The starting design is a 120-residue nanobody that sits across the strands and neighboring loops of an RNA-binding protein from a Thermoplasmata archaeon.

Target sequence: MATGPAHVLEQALHQRVSLVLKDGRTISGELLGMDEHLNLVLDHSEETTAERTRRLGRLIVRGSSITSLFAPGGMPAKAP

Starting nanobody: QVQLQESGGGSVQAGGSLRLSCVASGSTFSFNVMDWYRQAPGKQRELVAGIMSNNSAYYGDFVKGRFTISRDNAKNTVYLQMDSLKPEDTAVYYCAAFVFPPNTEPVDYWGHGTQVTVSS

In silico complex, binder last:
Amino acid sequence: MATGPAHVLEQALHQRVSLVLKDGRTISGELLGMDEHLNLVLDHSEETTAERTRRLGRLIVRGSSITSLFAPGGMPAKAP
Amino acid sequence: QVQLQESGGGSVQAGGSLRLSCVASGSTFSFNVMDWYRQAPGKQRELVAGIMSNNSAYYGDFVKGRFTISRDNAKNTVYLQMDSLKPEDTAVYYCAAFVFPPNTEPVDYWGHGTQVTVSS
Repeated sequence: MATGPAHVLEQALHQRVSLVLKDGRTISGELLGMDEHLNLVLDHSEETTAERTRRLGRLIVRGSSITSLFAPGGMPAKAP
Repeated sequence: QVQLQESGGGSVQAGGSLRLSCVASGSTFSFNVMDWYRQAPGKQRELVAGIMSNNSAYYGDFVKGRFTISRDNAKNTVYLQMDSLKPEDTAVYYCAAFVFPPNTEPVDYWGHGTQVTVSS
């Protein structure tokens, strides 16, 4: 419930986003697509913990697993 | 039981075109995501293209507008139109489909692959 409506996420298509999942993991990746249930397809994804960053590549994230979603730099759409 | 079957692979000269199809059988529901992957010998599998149930399509970086994905939900079929083929596109192409059941992790299904060979 921390993420905005689907149309806000459409503005982030093809940009890197950051997610915080309900299990506490932080995932970043390029948003390739999303559906009406806010399930996301990411690419070039990375998982970050206090100890390490791990490359995950292409990743599907179920919308119900997301606590928070952030665009890079906090800017809408395209940032320079 | 859900099964995916790829077709349309084969041999073609560089610059040519092929159209891959993937038909899902044993399902009465639409998949949330249908992807094409490819794997050349000795290489890791890589995303070629994918399409979500709302027709949101995405492509791997190397595609550069050469391939087009589409789906026909009435036929439970996804297509990959491949144009301007290059020898480096030679690989086995796999269809994958994903469904997101309520309260569980996504469930994935994979086809057996179809060979695409592009000669110079």

The nanobody's CDR2 loop rests Met52 and Tyr58 on a patch around target Leu32, Met34 and Val41. In CDR3, Phe98 and Phe100 lean on target Ile60. Target Arg58 forms a salt bridge with the binder's Asp35 in CDR1 and a hydrogen bond with its framework Tyr37. Numbering is sequential along each chain and follows no antibody scheme.

Each round mutates the parent, the best design so far. All structures and outcomes here are computed predictions, plausible but unverified by experiment.

## Round 1: Positions 54, 58 and 98

Is there any binding penalty from Asn54→Thr, Tyr58→Phe and Phe98→Ile?

Prediction: None; binding should improve.

In CDR2, Thr54 hydrogen-bonds to target Asp35, where asparagine reached the backbone of target Met34. Phe58, lacking tyrosine's hydroxyl, stays on target Leu32 and Val41 and adds Gly33, a plausible match for this nonpolar patch. In CDR3, Ile98 keeps target Arg58 but gives up Ile60.

The whole pose shifts. Binder Leu47, Ser56 and Asp61 gain contacts, while Met52 and Phe100 shed some packing and Tyr37 loses its hydrogen bond. No single mutation can take the credit, and all three carry forward.

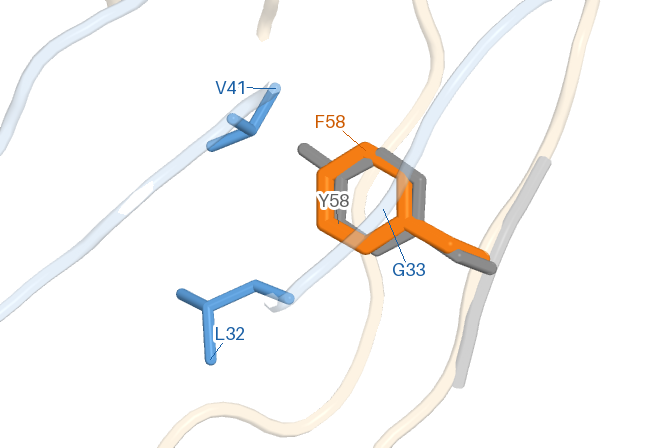
Tyr58→Phe beside target Leu32, Gly33 and Val41, with the old binder overlaid on the new pose, the old side chain gray, the new one orange and target residues blue. In every panel, a dashed line is a polar contact in that particular model; only those that persist from model to model count as bonds in the text.

## Round 2: Positions 58, 59 and 96

Can I order Phe58→Leu, Tyr59→Trp and Ala96→Glu without worrying about losing binding?

Prediction: No, binding likely drops sharply.

The parent's Phe58 covers target Leu32, Gly33 and Val41, whereas its Tyr59 and Ala96 only graze target His14 and Arg58, respectively. The variant cannot be placed reliably. Losing the ring at 58 is one possible cause, but the two bulkier replacements could also contribute. The parent stays.

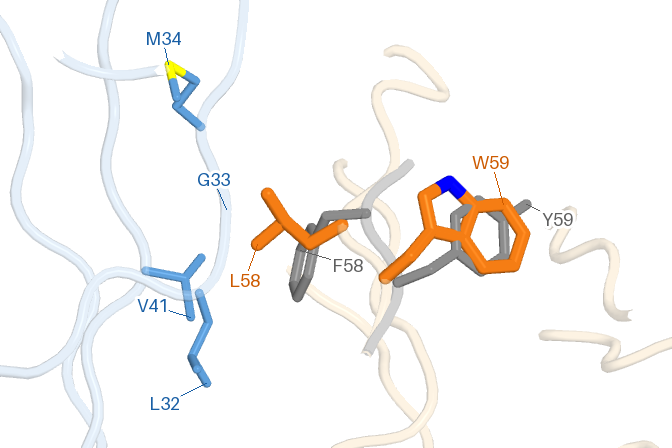
Phe58→Leu and Tyr59→Trp overlaid on the parent's pose, near target Leu32, Gly33, Met34 and Val41.

## Round 3: Position 108

If we introduce Asp108→Phe, should we expect the binder to improve?

Prediction: No, expect a steep decline.

Asp108 in CDR3 lies against target Arg58 and forms a salt bridge with it. Phenylalanine replaces the negative charge with a bulky ring, which probably explains why no convincing binding mode emerges. Aspartate stays.

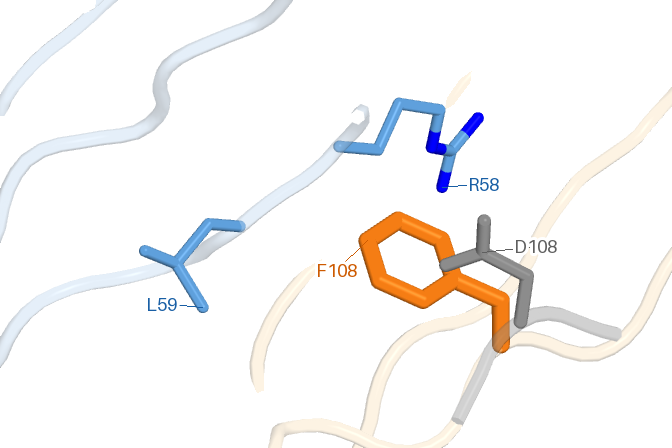
Asp108→Phe overlaid on the parent's pose, beside target Arg58 and Leu59.

## Round 4: Position 98

Would Ile98→Pro tighten or loosen the grip on the target?

Prediction: Loosen it considerably.

Binder Ile98 rests against target Arg58. Proline restricts the backbone and removes its amide hydrogen, so it may distort CDR3, though the variant's placement is too uncertain to tell. Isoleucine stays.

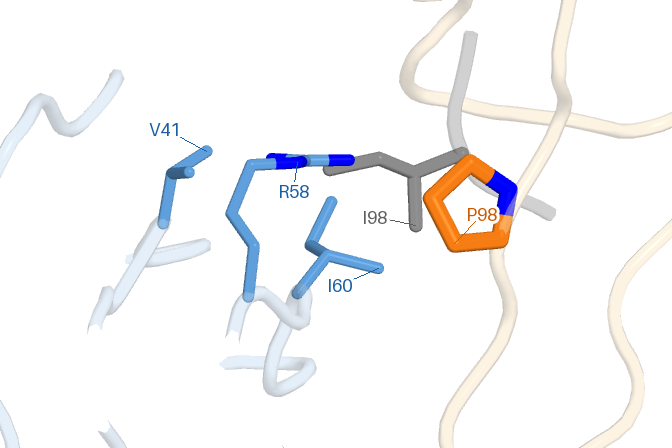
Ile98→Pro with target Val41, Arg58 and Ile60.

## Round 5: Positions 35, 96 and 106

How would the binder mutations Asp35→Ser, Ala96→Lys and Pro106→Asp change the interaction?

Prediction: They would weaken it greatly.

Serine cannot keep binder Asp35's salt bridge to target Arg58, and Lys96 could bring a positive charge near that same arginine. Asp106 puts a charge where proline brushes the target's nonpolar Leu59. Any of these might hurt, and there is no dependable complex to inspect. None is kept.

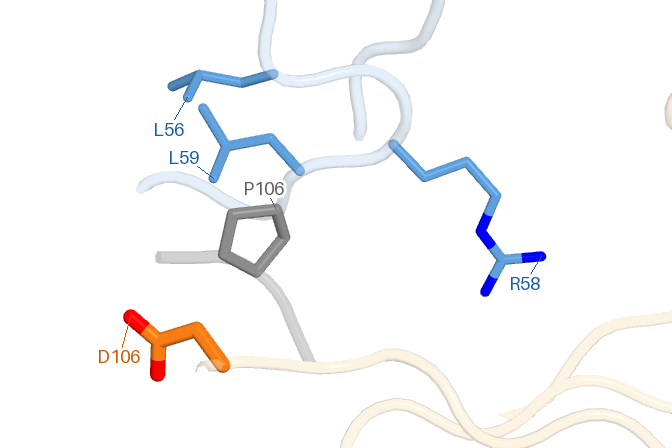
Pro106→Asp overlaid on the parent's pose, near target Leu56, Arg58 and Leu59.

## Round 6: Positions 56 and 104

Do Ser56→Leu and Thr104→Val make a better, worse or equivalent binder?

Prediction: A much worse binder.

The parent's Ser56 sits against target Asp35, and its Thr104 hydrogen-bonds to target Arg25. Both lose a hydroxyl, and the variant finds no clear seat. Leucine may be too large and greasy beside the aspartate, but its effect cannot be separated from valine's. Both are discarded.

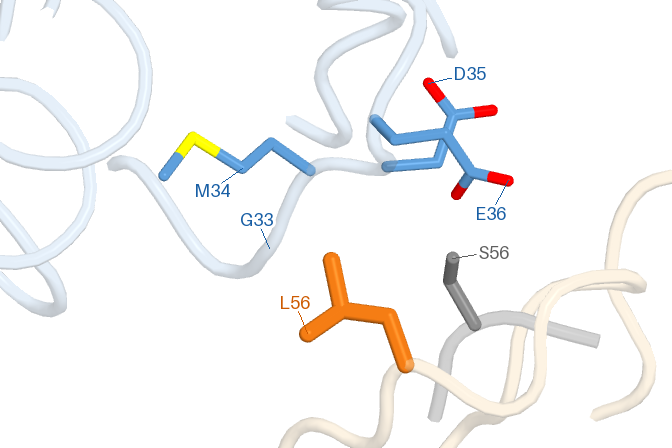
Ser56→Leu beside target Gly33, Met34, Asp35 and Glu36.

## Round 7: Positions 32 and 53

Do Asn32→Asp and Ser53→Lys carry any binding penalty?

Prediction: None; they are a bonus.

In CDR1, Asp32 touches target Ile60 as asparagine did, and neighboring binder Val33 now joins it. Position 53 in CDR2 makes no lasting contact before or after. These small differences do not clearly explain the gain. Both mutations enter the parent.

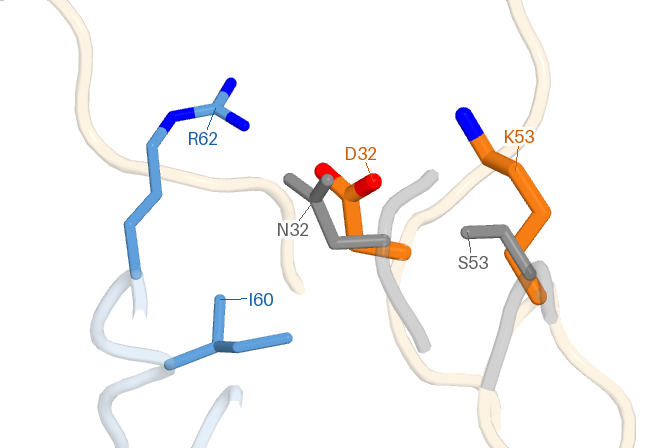
Asn32→Asp and Ser53→Lys with target Ile60 and Arg62.

## Round 8: Position 108

Can I order Asp108→Ser and count on keeping binding?

Prediction: No, binding likely falls a long way.

The salt bridge to target Arg58 disappears, and serine offers no stable contact in its place. Binder Trp110 also leaves that arginine, Ile98 leaves target Leu59, and Tyr37 loses a hydrogen bond to target Asp43. Since both a small polar residue and a large aromatic one fare badly, the charge appears to be what matters. Aspartate stays.

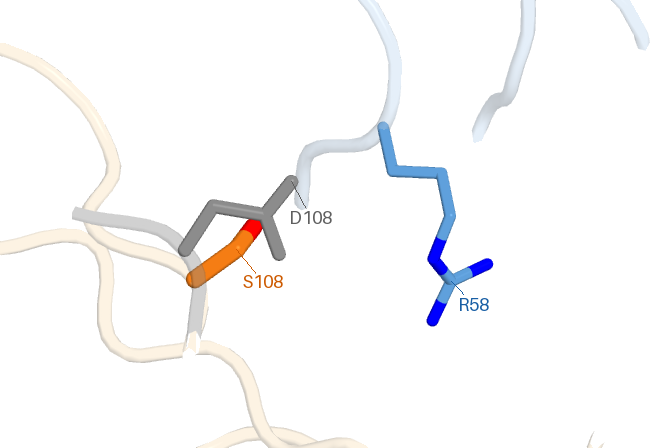
Asp108→Ser beside target Arg58.

## Round 9: Position 100

Should we expect Phe100→Leu to improve the binder?

Prediction: No, expect no meaningful change.

Phe100 in CDR3 spreads over target Asn39, Ile60, Val61 and Arg62. Leucine retains Ile60 and Arg62 and adds a hydrogen bond from its backbone to the latter. A smaller hydrophobic side chain seems sufficient, but with no clear gain, the parent keeps phenylalanine.

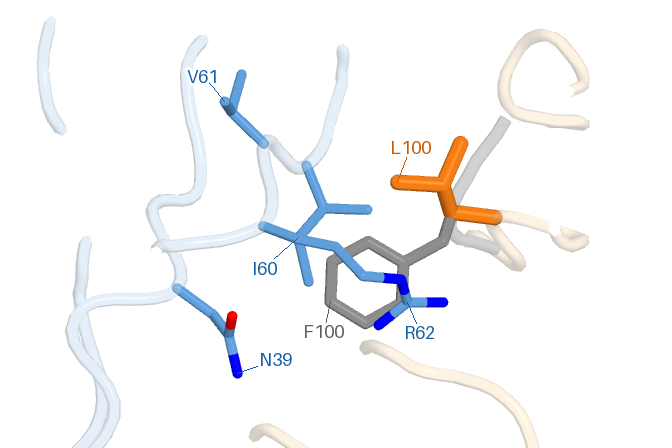
Phe100→Leu among target Asn39, Ile60, Val61 and Arg62.

## Round 10: Position 97

Would Ala97→Asn tighten or loosen the grip?

Prediction: Loosen it severely.

Binder Ala97 only skims target Arg58, and the variant has no trustworthy pose, so contacts do not explain the loss. There may be little room for a larger, polar residue at the base of CDR3. Alanine stays.

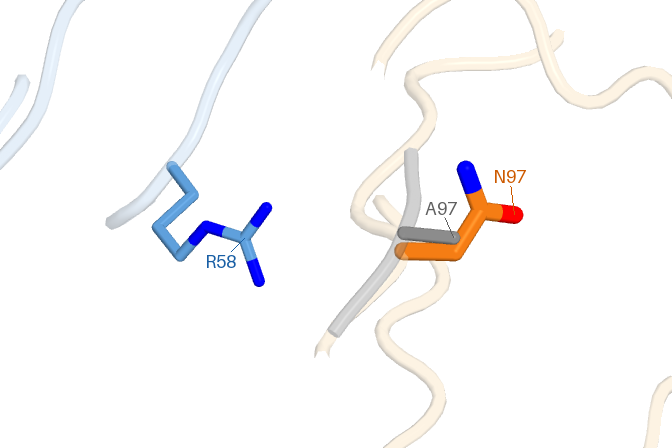
Ala97→Asn overlaid on the parent's pose, near target Arg58.

## Round 11: Positions 52, 58 and 100

How would Met52→Tyr, Phe58→Met and Phe100→Tyr change the interaction?

Prediction: They would weaken it substantially.

Binder Met52 nestles among target Met34, Asp35, Asn39 and Val41, while the two phenylalanines cover the patches around target Leu32 and Ile60. The mutations put a rigid ring at 52, remove one at 58 and add a hydroxyl at 100. Disrupted packing is a reasonable guess, though the new contacts cannot be read with confidence. The parent stands.

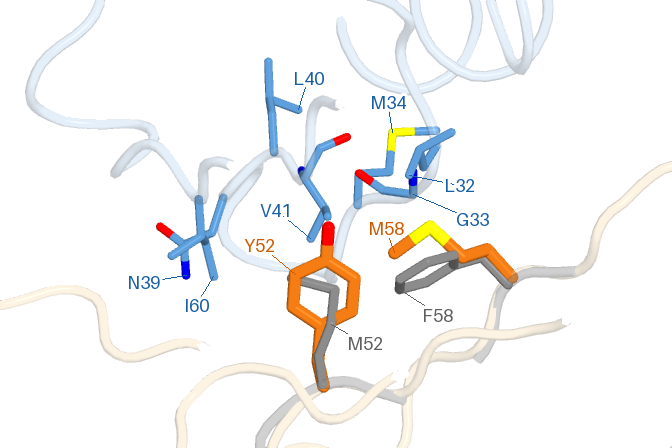
Met52→Tyr and Phe58→Met overlaid on the parent's pose, with target residues including Leu32, Met34, Asn39 and Val41.

## Round 12: Position 104

Does Thr104→Trp give a better, worse or equivalent binder?

Prediction: A far better binder.

In this parent, Thr104 in CDR3 hardly reaches target Arg54. Tryptophan stretches across target Leu21, Arg25, Ile27, Leu59 and Val61, and its backbone hydrogen-bonds to Arg54. The broad ring probably helps by burying a largely hydrophobic surface that threonine is too small to cover. Binder Ser56 also gains a hydrogen bond to target Glu36. This becomes the parent.

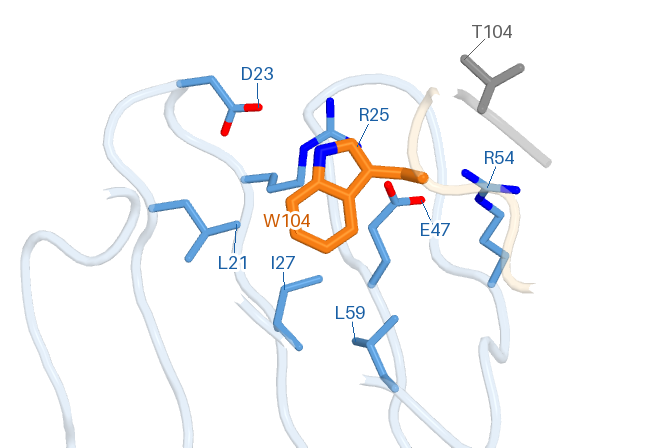
Thr104→Trp with target residues including Leu21, Arg25, Ile27, Arg54 and Leu59.

## Round 13: Positions 104 and 106

Any binding penalty from Trp104→Gly and Pro106→Asn?

Prediction: Yes, a penalty.

Glycine gives up all of tryptophan's contacts, the likeliest source of the loss. Asn106 keeps proline's contact with target Leu59, loses Leu56 and hydrogen-bonds to the Ile60 backbone. Binder Asp32 and Phe100 gain polar links to target Arg62, which may soften the blow, but binder Ser56, Ala97 and Ile98 lose contacts. Neither mutation is kept.

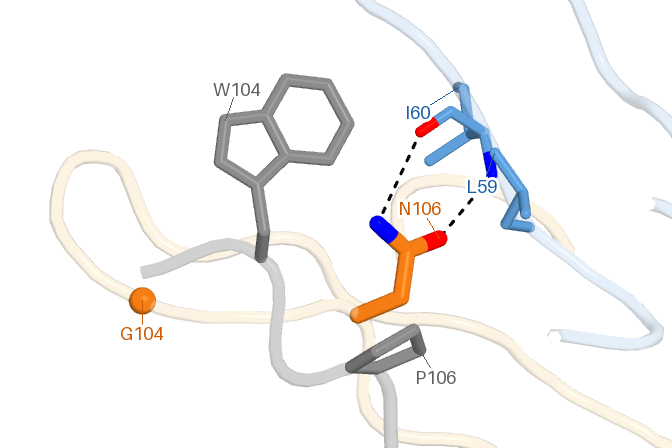
Trp104→Gly and Pro106→Asn near target Leu59 and Ile60, with the old binder overlaid on the new pose.

## Round 14: Positions 56 and 104

Can I order Ser56→Ala with Trp104→Gly without risking binding?

Prediction: No, binding likely drops steeply.

Alanine lacks the hydroxyl that binder Ser56 can offer target Glu36, and glycine has no side chain to cover the surface around target Ile27 and Leu59. No reliable complex emerges. The losses may compound, but alanine's share is not isolated. The parent stays.

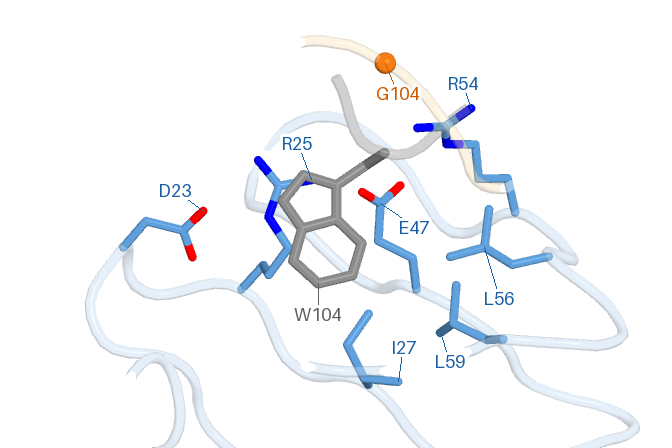
Trp104→Gly overlaid on the parent's pose, with target residues including Arg25, Ile27, Arg54 and Leu59.

## Round 15: Positions 58, 59 and 108

If we introduce Phe58→Leu, Tyr59→Ala and Asp108→Tyr, should the binder improve?

Prediction: No, expect a large decline.

Binder Leu58 holds target Val41 but loses Leu32 and Gly33. Tyr108 only grazes target Arg58, without the salt bridge. Binder Tyr37 also lets go of that arginine, and Asp32 leaves target Ile60. Ala59 sits more firmly on target His14 than tyrosine did and pairs backbones with target Leu32, apparently too little to compensate. None carries forward.

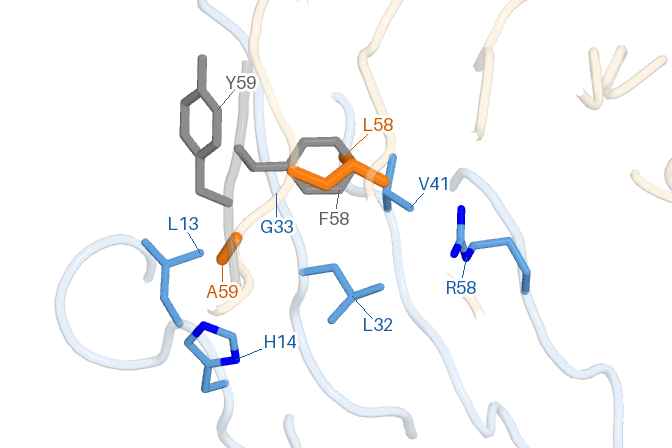
Phe58→Leu and Tyr59→Ala with target residues including His14, Leu32, Gly33 and Val41.

## Round 16: Position 100

Would Phe100→Gln tighten or loosen the hold on the target?

Prediction: Loosen it.

Glutamine keeps target Ile60 and Arg62, hydrogen-bonding to the latter, but loses Asn39 and Val61. Binder Ser56, Ala97 and Ile98 lose contacts too. Leucine covers the same reduced area at no evident cost in an earlier parent, which suggests that hydrophobic character matters more here than the ring. Phenylalanine stays.

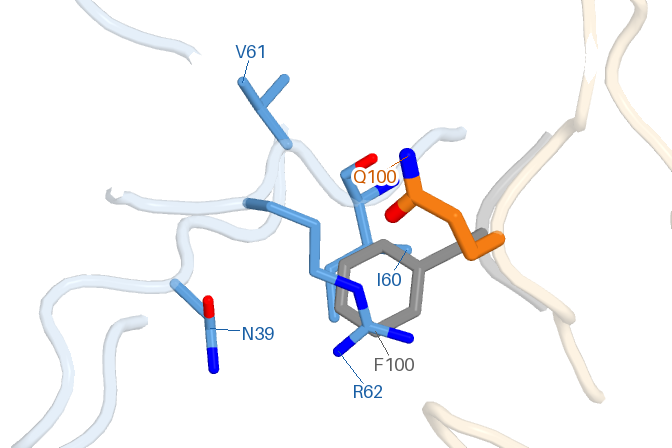
Phe100→Gln among target Asn39, Ile60, Val61 and Arg62.

## Round 17: Position 58

How would Phe58→Leu alone change the interaction?

Prediction: It would weaken it greatly.

Without the ring over target Leu32, Gly33 and Val41, the nanobody has no well-defined placement. Glycine leaves the target's backbone exposed, and a flat ring probably lies on it better than branched leucine does. This mutation could be enough to explain rounds 2 and 15, although its companions there may also hurt. Phenylalanine stays.

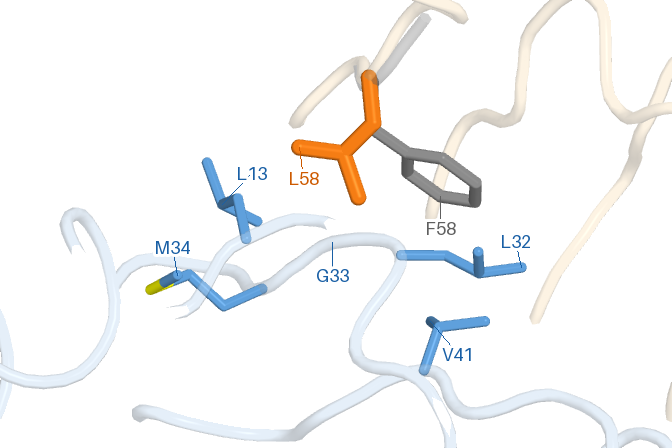
Phe58→Leu overlaid on the parent's pose, near target Leu13, Leu32, Gly33, Met34 and Val41.

## What this target wants

The best design comes from round 12 and carries Asn32→Asp, Ser53→Lys, Asn54→Thr, Tyr58→Phe, Phe98→Ile and Thr104→Trp. It is predicted to bind far better than the start, with a confidently modelled interface.

Final sequence: QVQLQESGGGSVQAGGSLRLSCVASGSTFSFDVMDWYRQAPGKQRELVAGIMKTNSAFYGDFVKGRFTISRDNAKNTVYLQMDSLKPEDTAVYYCAAIVFPPNWEPVDYWGHGTQVTVSS

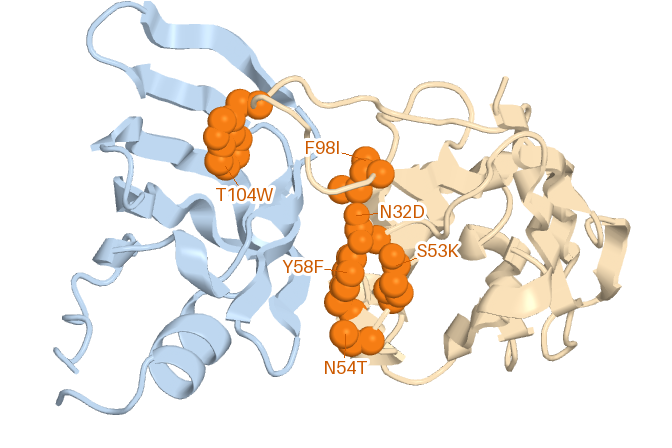
The final complex, with the target pale blue, the binder pale orange and side chains that differ from the start as orange spheres.

The predictions favor hydrophobic cover for the target's strands. That means tryptophan at binder position 104 over target Leu21, Ile27, Leu59 and Val61, phenylalanine at 58 over target Leu32 and Gly33, and phenylalanine or leucine at 100 against target Ile60. Binder Met52 and Ile98 fill out the packing.

They also favor negative charge around target Arg58. The case is clearest for binder Asp108, while binder Asp35 makes a similar salt bridge but is never changed alone. Small hydroxyl-bearing residues at binder positions 54 and 56 appear to suit target Asp35 and Glu36, though that evidence also comes from combined mutations.

The changes to avoid, by these predictions, are removing the charge at binder position 108, stripping the rings from 58 or 104, putting a polar residue such as glutamine at 100, and disturbing the base of CDR3 with asparagine at 97 or proline at 98.